# Antibody mutations at the surface of a Rieske domain

Let us begin with a phenylalanine. It sat in a loop of our target, a Rieske domain-containing protein from a Myxococcales bacterium, between a glycine and a proline, and offered a broad aromatic face to an approaching binder. Our binder was an antibody Fv. All the structures and binding effects you will meet here were predicted by computation, and none was measured.

Here is the target: MAYERVANLNDIPHGRGLCVEIGPVEVGLFRVGGEVYAMENRCPHGDAQLSEGDLAGCVIVCSAHGWDFDVTTGFKPGDPDGFPIPCFAVRIDGDDVSVDVDDVINMRRRR

And here is the starting antibody: VH: EVQLVESGGGLVQPGGSLRLSCAASGFTFDDRFMHWVRQAPGKGLEWVGLIVLVNGGTIYDPKFQDRATISADNSKNTAYLQMNSLRAEDTAVYYCAREYGRVLLYWGQGTLVTVSS VL: DIQMTQSPSSLSASVGDRVTITCRASRDVGKLLNWYQQKPGKAPKVLIYYASRLAEGVPSRFSGSGSGTDYTLTISSLQPEDFATYYCLQREDISITFGQGTKVEIK

Structure prediction before any mutation:
Amino acid sequence: MAYERVANLNDIPHGRGLCVEIGPVEVGLFRVGGEVYAMENRCPHGDAQLSEGDLAGCVIVCSAHGWDFDVTTGFKPGDPDGFPIPCFAVRIDGDDVSVDVDDVINMRRRR
Amino acid sequence: EVQLVESGGGLVQPGGSLRLSCAASGFTFDDRFMHWVRQAPGKGLEWVGLIVLVNGGTIYDPKFQDRATISADNSKNTAYLQMNSLRAEDTAVYYCAREYGRVLLYWGQGTLVTVSS
Amino acid sequence: DIQMTQSPSSLSASVGDRVTITCRASRDVGKLLNWYQQKPGKAPKVLIYYASRLAEGVPSRFSGSGSGTDYTLTISSLQPEDFATYYCLQREDISITFGQGTKVEIK
Repeated sequence: MAYERVANLNDIPHGRGLCVEIGPVEVGLFRVGGEVYAMENRCPHGDAQLSEGDLAGCVIVCSAHGWDFDVTTGFKPGDPDGFPIPCFAVRIDGDDVSVDVDDVINMRRRR
Repeated sequence: EVQLVESGGGLVQPGGSLRLSCAASGFTFDDRFMHWVRQAPGKGLEWVGLIVLVNGGTIYDPKFQDRATISADNSKNTAYLQMNSLRAEDTAVYYCAREYGRVLLYWGQGTLVTVSS
Repeated sequence: DIQMTQSPSSLSASVGDRVTITCRASRDVGKLLNWYQQKPGKAPKVLIYYASRLAEGVPSRFSGSGSGTDYTLTISSLQPEDFATYYCLQREDISITFGQGTKVEIK
């Protein structure tokens, strides 16, 4: 699959995320500094959309359970053995934000 | 085109073991989770467990935890299900399925295991 | 584990009938509830994901609804190719639980 344009950069709020959909994948978009990060938009255990949580630095805190995830890695901070949330490749062209949900950047291994 | 192909089924005696393979193609293997699901003849679907392909972590339905082992060889794009201490009730079609966005989107066609004397 | 209870376990219907299948979870699954169709000798195929979203290529006569513990699959006008067994599946937990299935048969 290739990049799909999903949002205008200026529509991504600060302090939380923006939920977009690519087929069966709910994607949360998060602004951290000058960058945009993309991850699956559901807490691994629960019904909450991560984009509706509180984004502090690179850490999104789930509104339902208070679980936290680093949007740059997809793991809970300090827990590399945990259950990762898939994070996706992002491309920004001007104000156009595009995501490739088949390019899962935090789960790649050397082949 | 995503493909999952199960193999390794056949006739097994009670008390025996099986090792099933799920060969995957058409996607980056490590990116998601792989599940095993079985279906006894004329019965419903039953989840066996999953593997987190990037780090090898596994979760099982408690019913199978003592006698099932899910593993993978990422260099071969293949997941495995080992089951021991087989009983007649383990007769089923065994499917592998790839999770995509919290959905078991891609399924193999299954492999039949018959446990019979 | 979350228990999923489908009803009915089977039904007979004619082409053109409206068919409704329900699925109840033992606790709130937050719309992380998917519906699958399975024809004899074939692997299951997803119809509905996230309770109400229609999977690609699935005819619009299929629809899903519900929240919390109670979910419904509706076929608005049954077609010959819709005679199959239908399963709900919860994915709220890391583990997965299927409903026991609903067989839809020709009357």

Numbering runs sequentially along each chain, with no antibody numbering scheme. Our phenylalanine was target F83, and at the start heavy-chain F33, heavy-chain V52 and light-chain I94 gathered around it. Elsewhere, heavy-chain Y100 lay against target P24, V25 and D102, while CDR-H1 reached toward the target's arginine-rich tail. In each round, a script mutated the best design so far, which I will call the working design, and the variant was compared with it.

## Round 1: heavy-chain F29M

Heavy-chain F29M was predicted to be severely damaging. F29, in CDR-H1, had no steady contact with the target, yet with methionine there the antibody could not be placed reliably. The contacts do not explain this. A phenylalanine at this position commonly points inward and supports the loop, so a flexible replacement may have unsettled its neighbours. The working design stayed as it was.

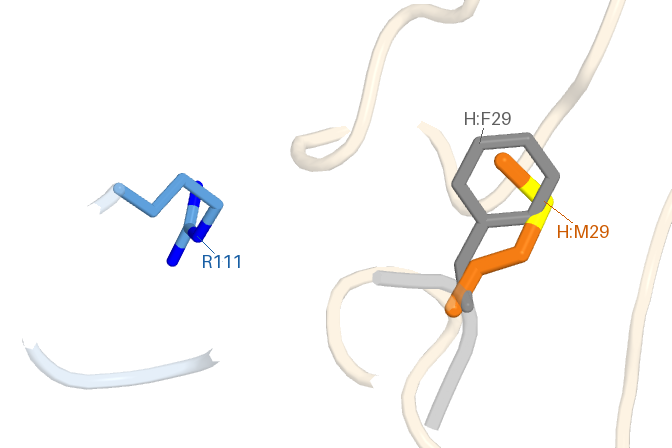
Heavy-chain F29M near target R111, with the old side chain in gray, the new one in orange and target residues in blue. Here and below, any dashes link polar atoms that lie close in one sampled model; only those that persist from model to model count as bonds in the text.

## Round 2: heavy-chain F29W

At the same position, heavy-chain F29W gave a much poorer predicted binder. Again, no dependable binding arrangement emerged. Tryptophan kept the aromatic character but added bulk, and with methionine also failing, we might infer that the loop needed phenylalanine's particular shape. F29 was retained.

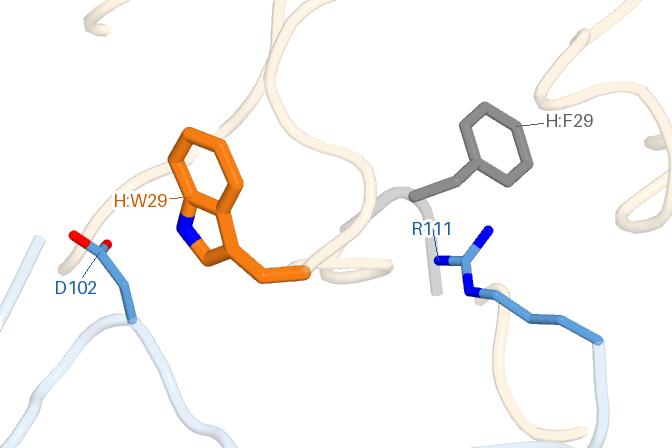
Heavy-chain F29W laid onto the earlier design's pose, with target D102 and R111.

## Round 3: heavy-chain R102F

The CDR-H3 mutation heavy-chain R102F was predicted to be tolerated, scoring about level with the working design. Arginine had hydrogen-bonded to the backbone of target C43. Phenylalanine could not, and instead rested against target E40, R42 and G46. Meanwhile, the backbone of heavy-chain G101 bonded to target E40, and light-chain R91 bonded to the backbone of target P44. The gains apparently balanced the loss, and the mutation was not adopted.

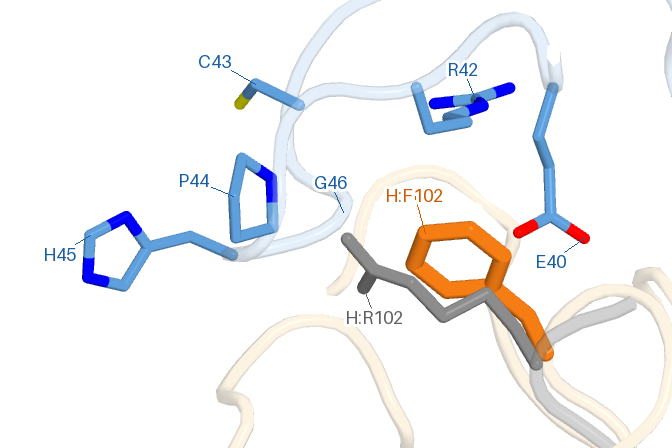
Heavy-chain R102F beside target E40, R42, C43 and G46.

## Round 4: heavy-chain D30P and V52I

Together, heavy-chain D30P and V52I were predicted to bind far better. D30 had touched target R109 and formed a salt bridge with R111. Proline gave up that bridge and lay against R108 and R109, perhaps also stiffening CDR-H1. In CDR-H2, isoleucine kept valine's contacts with target F83 and P84 while offering a little more hydrocarbon.

Heavy-chain I59 also came to rest on F83, although heavy-chain D31 loosened its contact with target V104 and light-chain Y49 lost its hydrogen bond to the backbone of target G23. Closer nonpolar packing may have outweighed those losses, but this round could not divide the credit. Both mutations entered the working design.

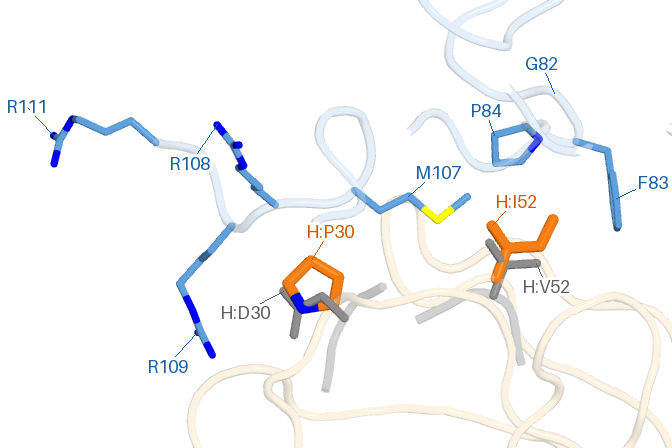
Heavy-chain D30P and V52I with target F83, P84, R108, R109 and R111.

## Round 5: heavy-chain I52G

Heavy-chain I52G scored far below the working design. Isoleucine had covered target F83 and P84, and with glycine the predicted complex became uncertain. Removing the side chain presumably left a hollow beside those rings and made CDR-H2 more flexible. I52 stayed.

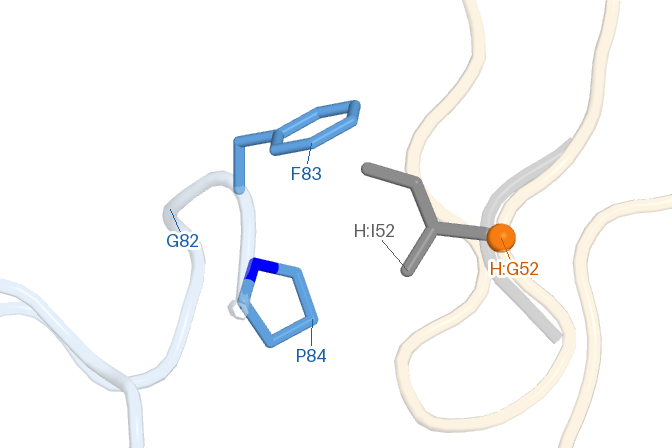
Heavy-chain I52G laid onto the earlier design's pose, near target G82, F83 and P84.

## Round 6: heavy-chain D31E

Lengthening an acidic side chain, heavy-chain D31E, was predicted to bind worse. Aspartate had only grazed target D102, V104 and M107. Glutamate made fuller contact with V104 and M107, and heavy-chain N77 gained a hydrogen bond to target R109. But the longer reach also brought a negative charge close to target D103. Repulsion plausibly cost more than the added contacts returned, and D31 was kept.

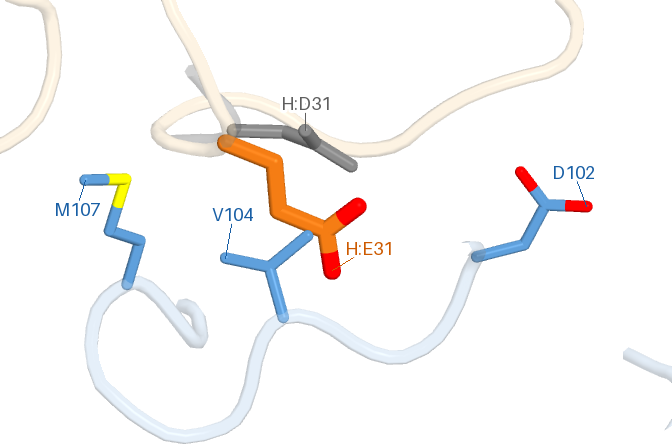
Heavy-chain D31E facing target D102, V104 and M107.

## Round 7: heavy-chain Y100F

The mutation heavy-chain Y100F was predicted to be highly damaging. Tyrosine, in CDR-H3, had nestled against target P24, V25 and D102 and hydrogen-bonded to D102. Phenylalanine still met P24 and V25, and now V101, but lost D102. A new salt bridge between heavy-chain R102 and target E40 did not compensate. Since the rings differ only by a hydroxyl, its bond to the aspartate was probably an important anchor. Y100 remained.

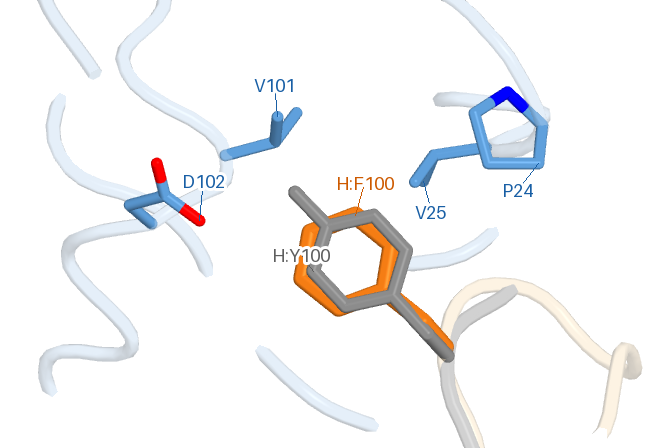
Heavy-chain Y100F among target P24, V25, V101 and D102.

## Round 8: heavy-chain Y100W and light-chain G30D

Combining heavy-chain Y100W with light-chain G30D produced a far poorer predicted binder. The variant had no trustworthy placement on the target. Tryptophan lacked the hydroxyl that had reached target D102, and it needed more room. Light-chain G30 had just brushed target R42 and D47, so an aspartate there may have been crowded or repelled by D47. Either mutation could have been responsible, and neither was kept.

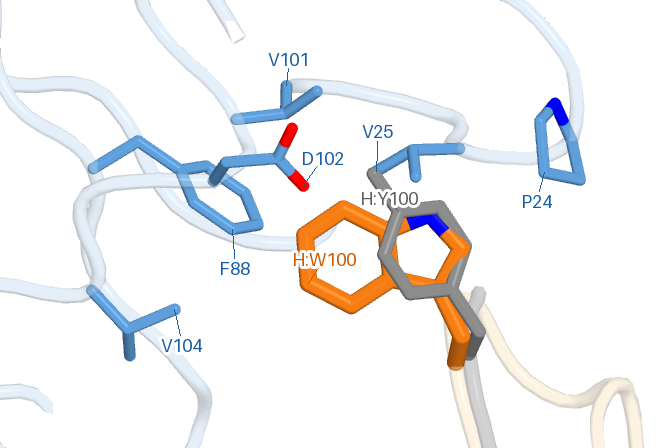
Heavy-chain Y100W with target P24, V25, F88 and D102.

## Round 9: heavy-chain V54M and light-chain R53H

Heavy-chain V54M, paired with light-chain R53H, was predicted to bind much worse. V54 had leaned on target M107, while R53 had lain against target E21 and formed a salt bridge with it. After the mutations, the complex was too uncertain to read. Histidine, shorter and mostly neutral, would struggle to keep that bridge, and methionine might not fit where compact valine had. We could not separate these possibilities, and the pair was dropped.

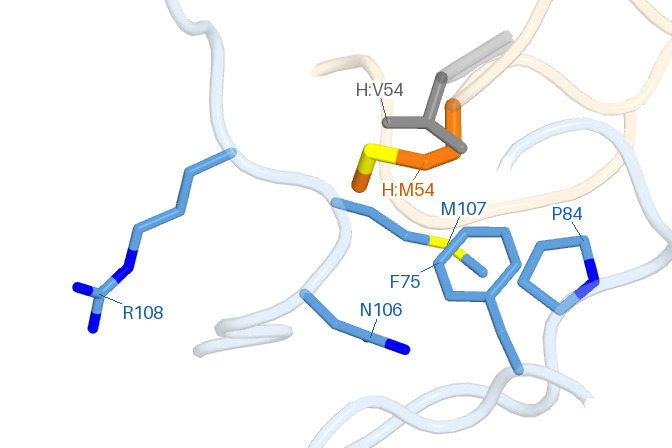
Heavy-chain V54M laid onto the earlier design's pose, near target F75, P84 and M107.

## Round 10: heavy-chain D31N and I59P

With heavy-chain D31N and I59P, the variant scored well below the working design, by a large margin. No convincing bound structure was found. Asparagine removed the charge from a residue at the fringe of target D102, V104 and M107. Proline replaced a side chain touching target F83 and could have distorted the local strand. That made proline a reasonable suspect, though it was not tested alone. Both mutations were discarded.

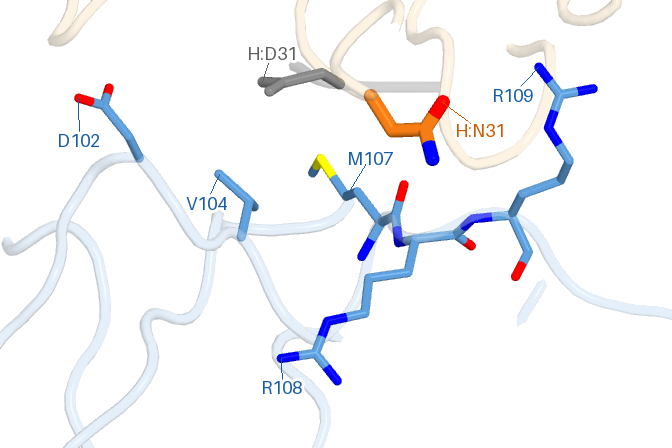
Heavy-chain D31N laid onto the earlier design's pose, beside target D102, V104 and M107.

## Round 11: heavy-chain F33Y

Adding a hydroxyl through heavy-chain F33Y was predicted to be advantageous. Phenylalanine had touched target F83, P84, P86 and M107. Tyrosine's packing centred on F83, and it made a hydrogen bond to the backbone of P84. Heavy-chain R102 also gained a bond to the backbone of target G46. Notice that a proline's backbone carbonyl can accept a hydrogen bond even within a greasy patch. Tyrosine seemed able to satisfy it while keeping a ring against F83, and Y33 joined the working design.

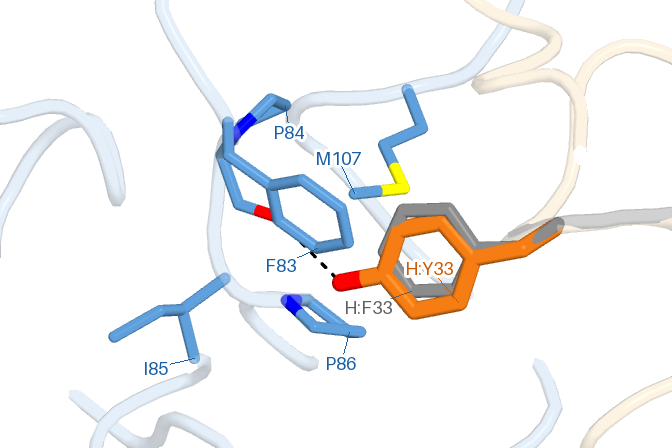
Heavy-chain F33Y against target F83, P84, P86 and M107.

## Round 12: heavy-chain D31L and N55Y

The pair heavy-chain D31L and N55Y was predicted to be strongly damaging. D31 had been in slight contact with target D102, V104 and M107, and N55 had hydrogen-bonded to the backbone of target G82. The variant could not be positioned with any assurance. Leucine put a nonpolar group near an acidic residue, and tyrosine was probably too long to reproduce asparagine's bond. The blame could not be assigned, and the working design was unchanged.

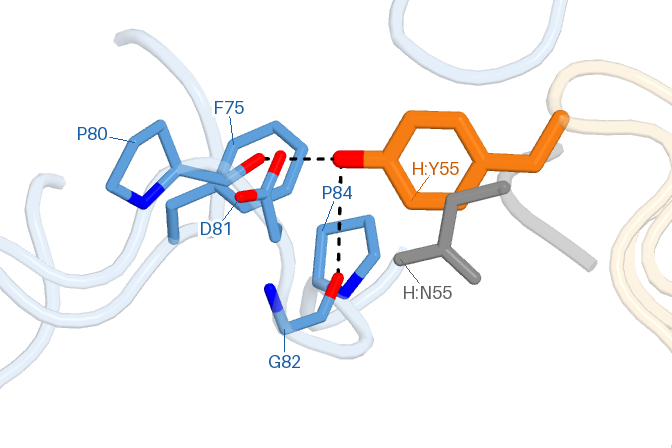
Heavy-chain N55Y near target P80, D81, G82 and P84.

## Round 13: light-chain Y49H

In the framework, light-chain Y49H made a much poorer predicted binder. Histidine still touched target P24, as tyrosine had, so the visible losses lay elsewhere. Light-chain Y50 lost both its packing against P24 and its hydrogen bond to that residue's backbone, and heavy-chain R102 lost its bond to target G46. The larger tyrosine may have held the surrounding residues in position. Y49 was retained.

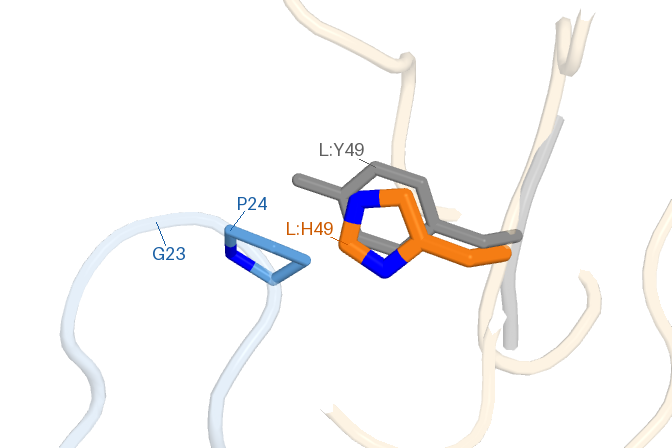
Light-chain Y49H beside target G23 and P24.

## Round 14: heavy-chain P30D

Restoring the original residue with heavy-chain P30D was predicted to bind far worse. Proline had lain along target M107, R108 and R109. Aspartate merely skimmed M107, and its earlier salt bridge did not return. Heavy-chain D31 regained target V104, while light-chain I94 lost target H45. This round isolated position 30: in this background, proline's shape or rigidity apparently served better than a negative charge, even beside arginines. P30 stayed.

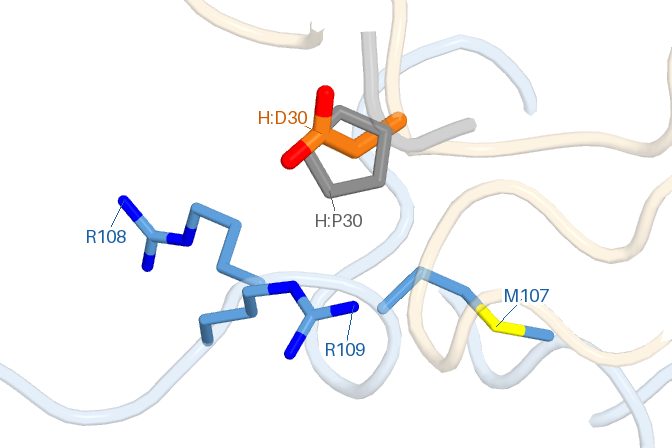
Heavy-chain P30D alongside target M107, R108 and R109.

## Round 15: heavy-chain Y33W

Heavy-chain Y33W scored far below the working design. Tyrosine's contact with target F83 and its bond to the P84 backbone gave way to glancing contacts with target P44 and P84. Heavy-chain P30 lost target R108, and heavy-chain Y100 no longer packed against target D102. Contacts gained elsewhere, including a salt bridge from heavy-chain R32 to target E40, did not make up the difference. The site seemed to suit a six-membered ring, preferably with a hydroxyl, so Y33 remained.

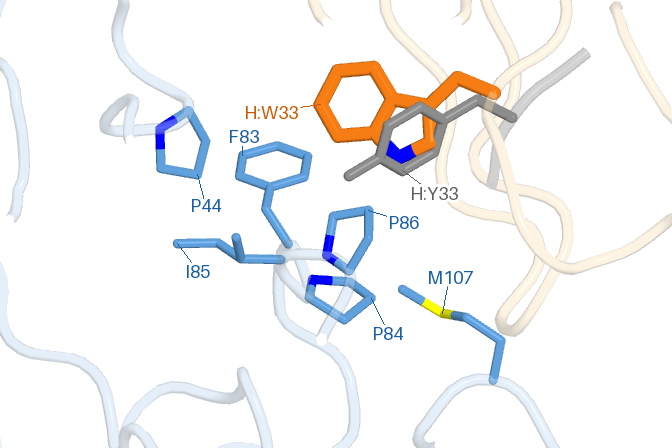
Heavy-chain Y33W with target P44, F83, P84 and P86.

## Round 16: light-chain L32Q

In CDR-L1, light-chain L32Q gave a better predicted binder. By this point leucine was resting against target D47, a charged residue with which its side chain could not hydrogen-bond. Glutamine kept the contact and added that bond. The backbone of light-chain K31 also bonded to D47, light-chain E92 no longer sat close to its like charge, and heavy-chain R102 settled against target R42. Giving the aspartate polar partners was the likely benefit, and Q32 was carried forward.

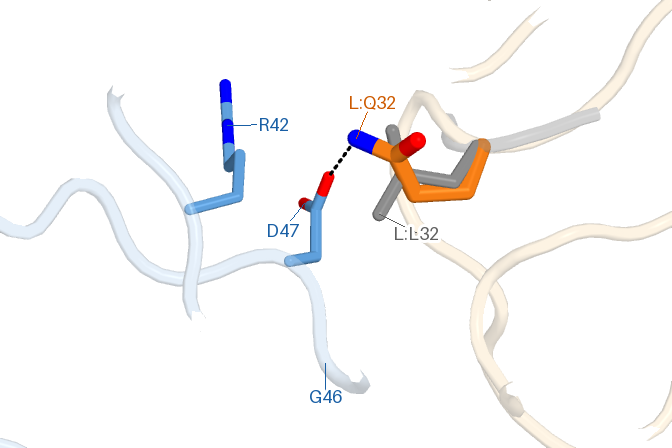
Light-chain L32Q near target R42, G46 and D47.

## Round 17: heavy-chain I59H and light-chain I94L

Heavy-chain I59H and light-chain I94L were predicted to be tolerated together, with little change either way. Histidine still touched target F83, and leucine preserved the contacts with target P44 and F83, although heavy-chain R102 lost its packing against target R42. These positions seemed to allow some variety as long as F83 stayed covered. The working design kept both isoleucines.

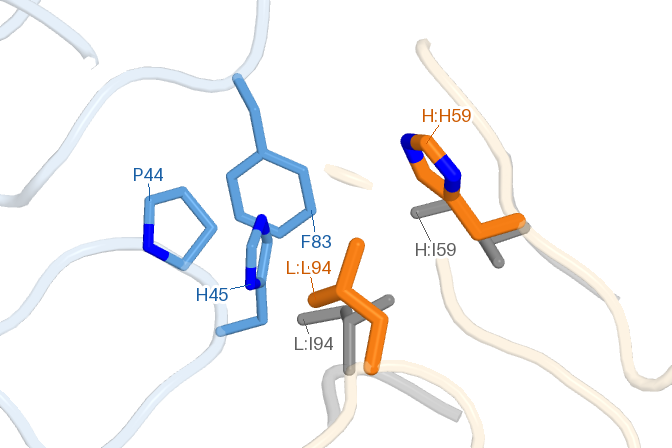
Light-chain I94L and heavy-chain I59H around target P44, H45 and F83.

## Round 18: heavy-chain I52L

Exchanging isomers, heavy-chain I52L, was predicted to be severely damaging. Isoleucine had fitted against target F83 and P84, whereas leucine yielded no reliable complex. The two are equal in size, but isoleucine, like the original valine, branches next to the backbone. Taken with the glycine result, this suggested a need for that branched shape. I52 was kept.

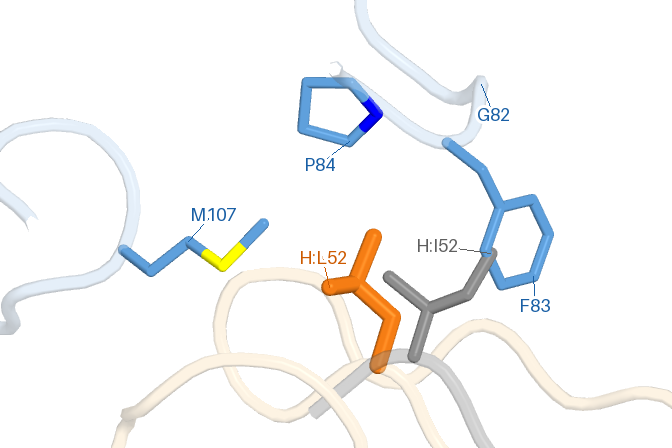
Heavy-chain I52L beside target G82, F83, P84 and M107.

## The resulting design

The best design came from round 16 and carried heavy-chain D30P, F33Y and V52I with light-chain L32Q. It was predicted to bind far better than the start, and its interface was modelled with confidence.

Here is its sequence: VH: EVQLVESGGGLVQPGGSLRLSCAASGFTFPDRYMHWVRQAPGKGLEWVGLIILVNGGTIYDPKFQDRATISADNSKNTAYLQMNSLRAEDTAVYYCAREYGRVLLYWGQGTLVTVSS VL: DIQMTQSPSSLSASVGDRVTITCRASRDVGKQLNWYQQKPGKAPKVLIYYASRLAEGVPSRFSGSGSGTDYTLTISSLQPEDFATYYCLQREDISITFGQGTKVEIK

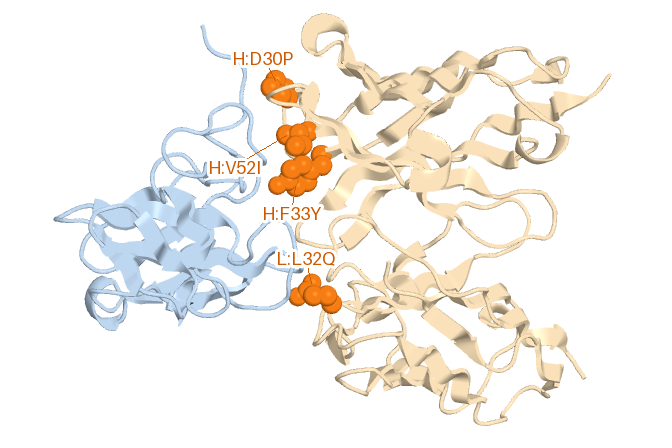
The whole final complex, with the target in pale blue, the binder in pale orange and side chains that differ from the start as orange spheres.

## What this target wants from a binder

So let us return to target F83. The predictions favored surrounding it with heavy-chain Y33, L50, I52 and I59 and light-chain I94. Position 33 did best with a tyrosine that also bonded to the P84 backbone, and position 52 with a β-branched hydrophobic side chain. Heavy-chain 59 and light-chain 94 allowed more latitude.

Around that centre, the predictions favored proline at heavy-chain 30 along target M107 to R109, and neutral hydrogen-bond donors for the target's aspartates: heavy-chain Y100 for D102 and light-chain Q32 for D47. They also favored tyrosine at light-chain 49 beside target P24. Heavy-chain 102 accepted arginine or phenylalanine. Heavy-chain N55 at target G82 and light-chain R53 at target E21 supplied further polar contacts, though neither was tested alone.

The predictions argued against tryptophan at heavy-chain 33, glycine or leucine at heavy-chain 52, removing the hydroxyl of heavy-chain Y100, and extending a negative charge toward target D103. They also favored leaving heavy-chain F29 in place, even though it made no steady contact with the target.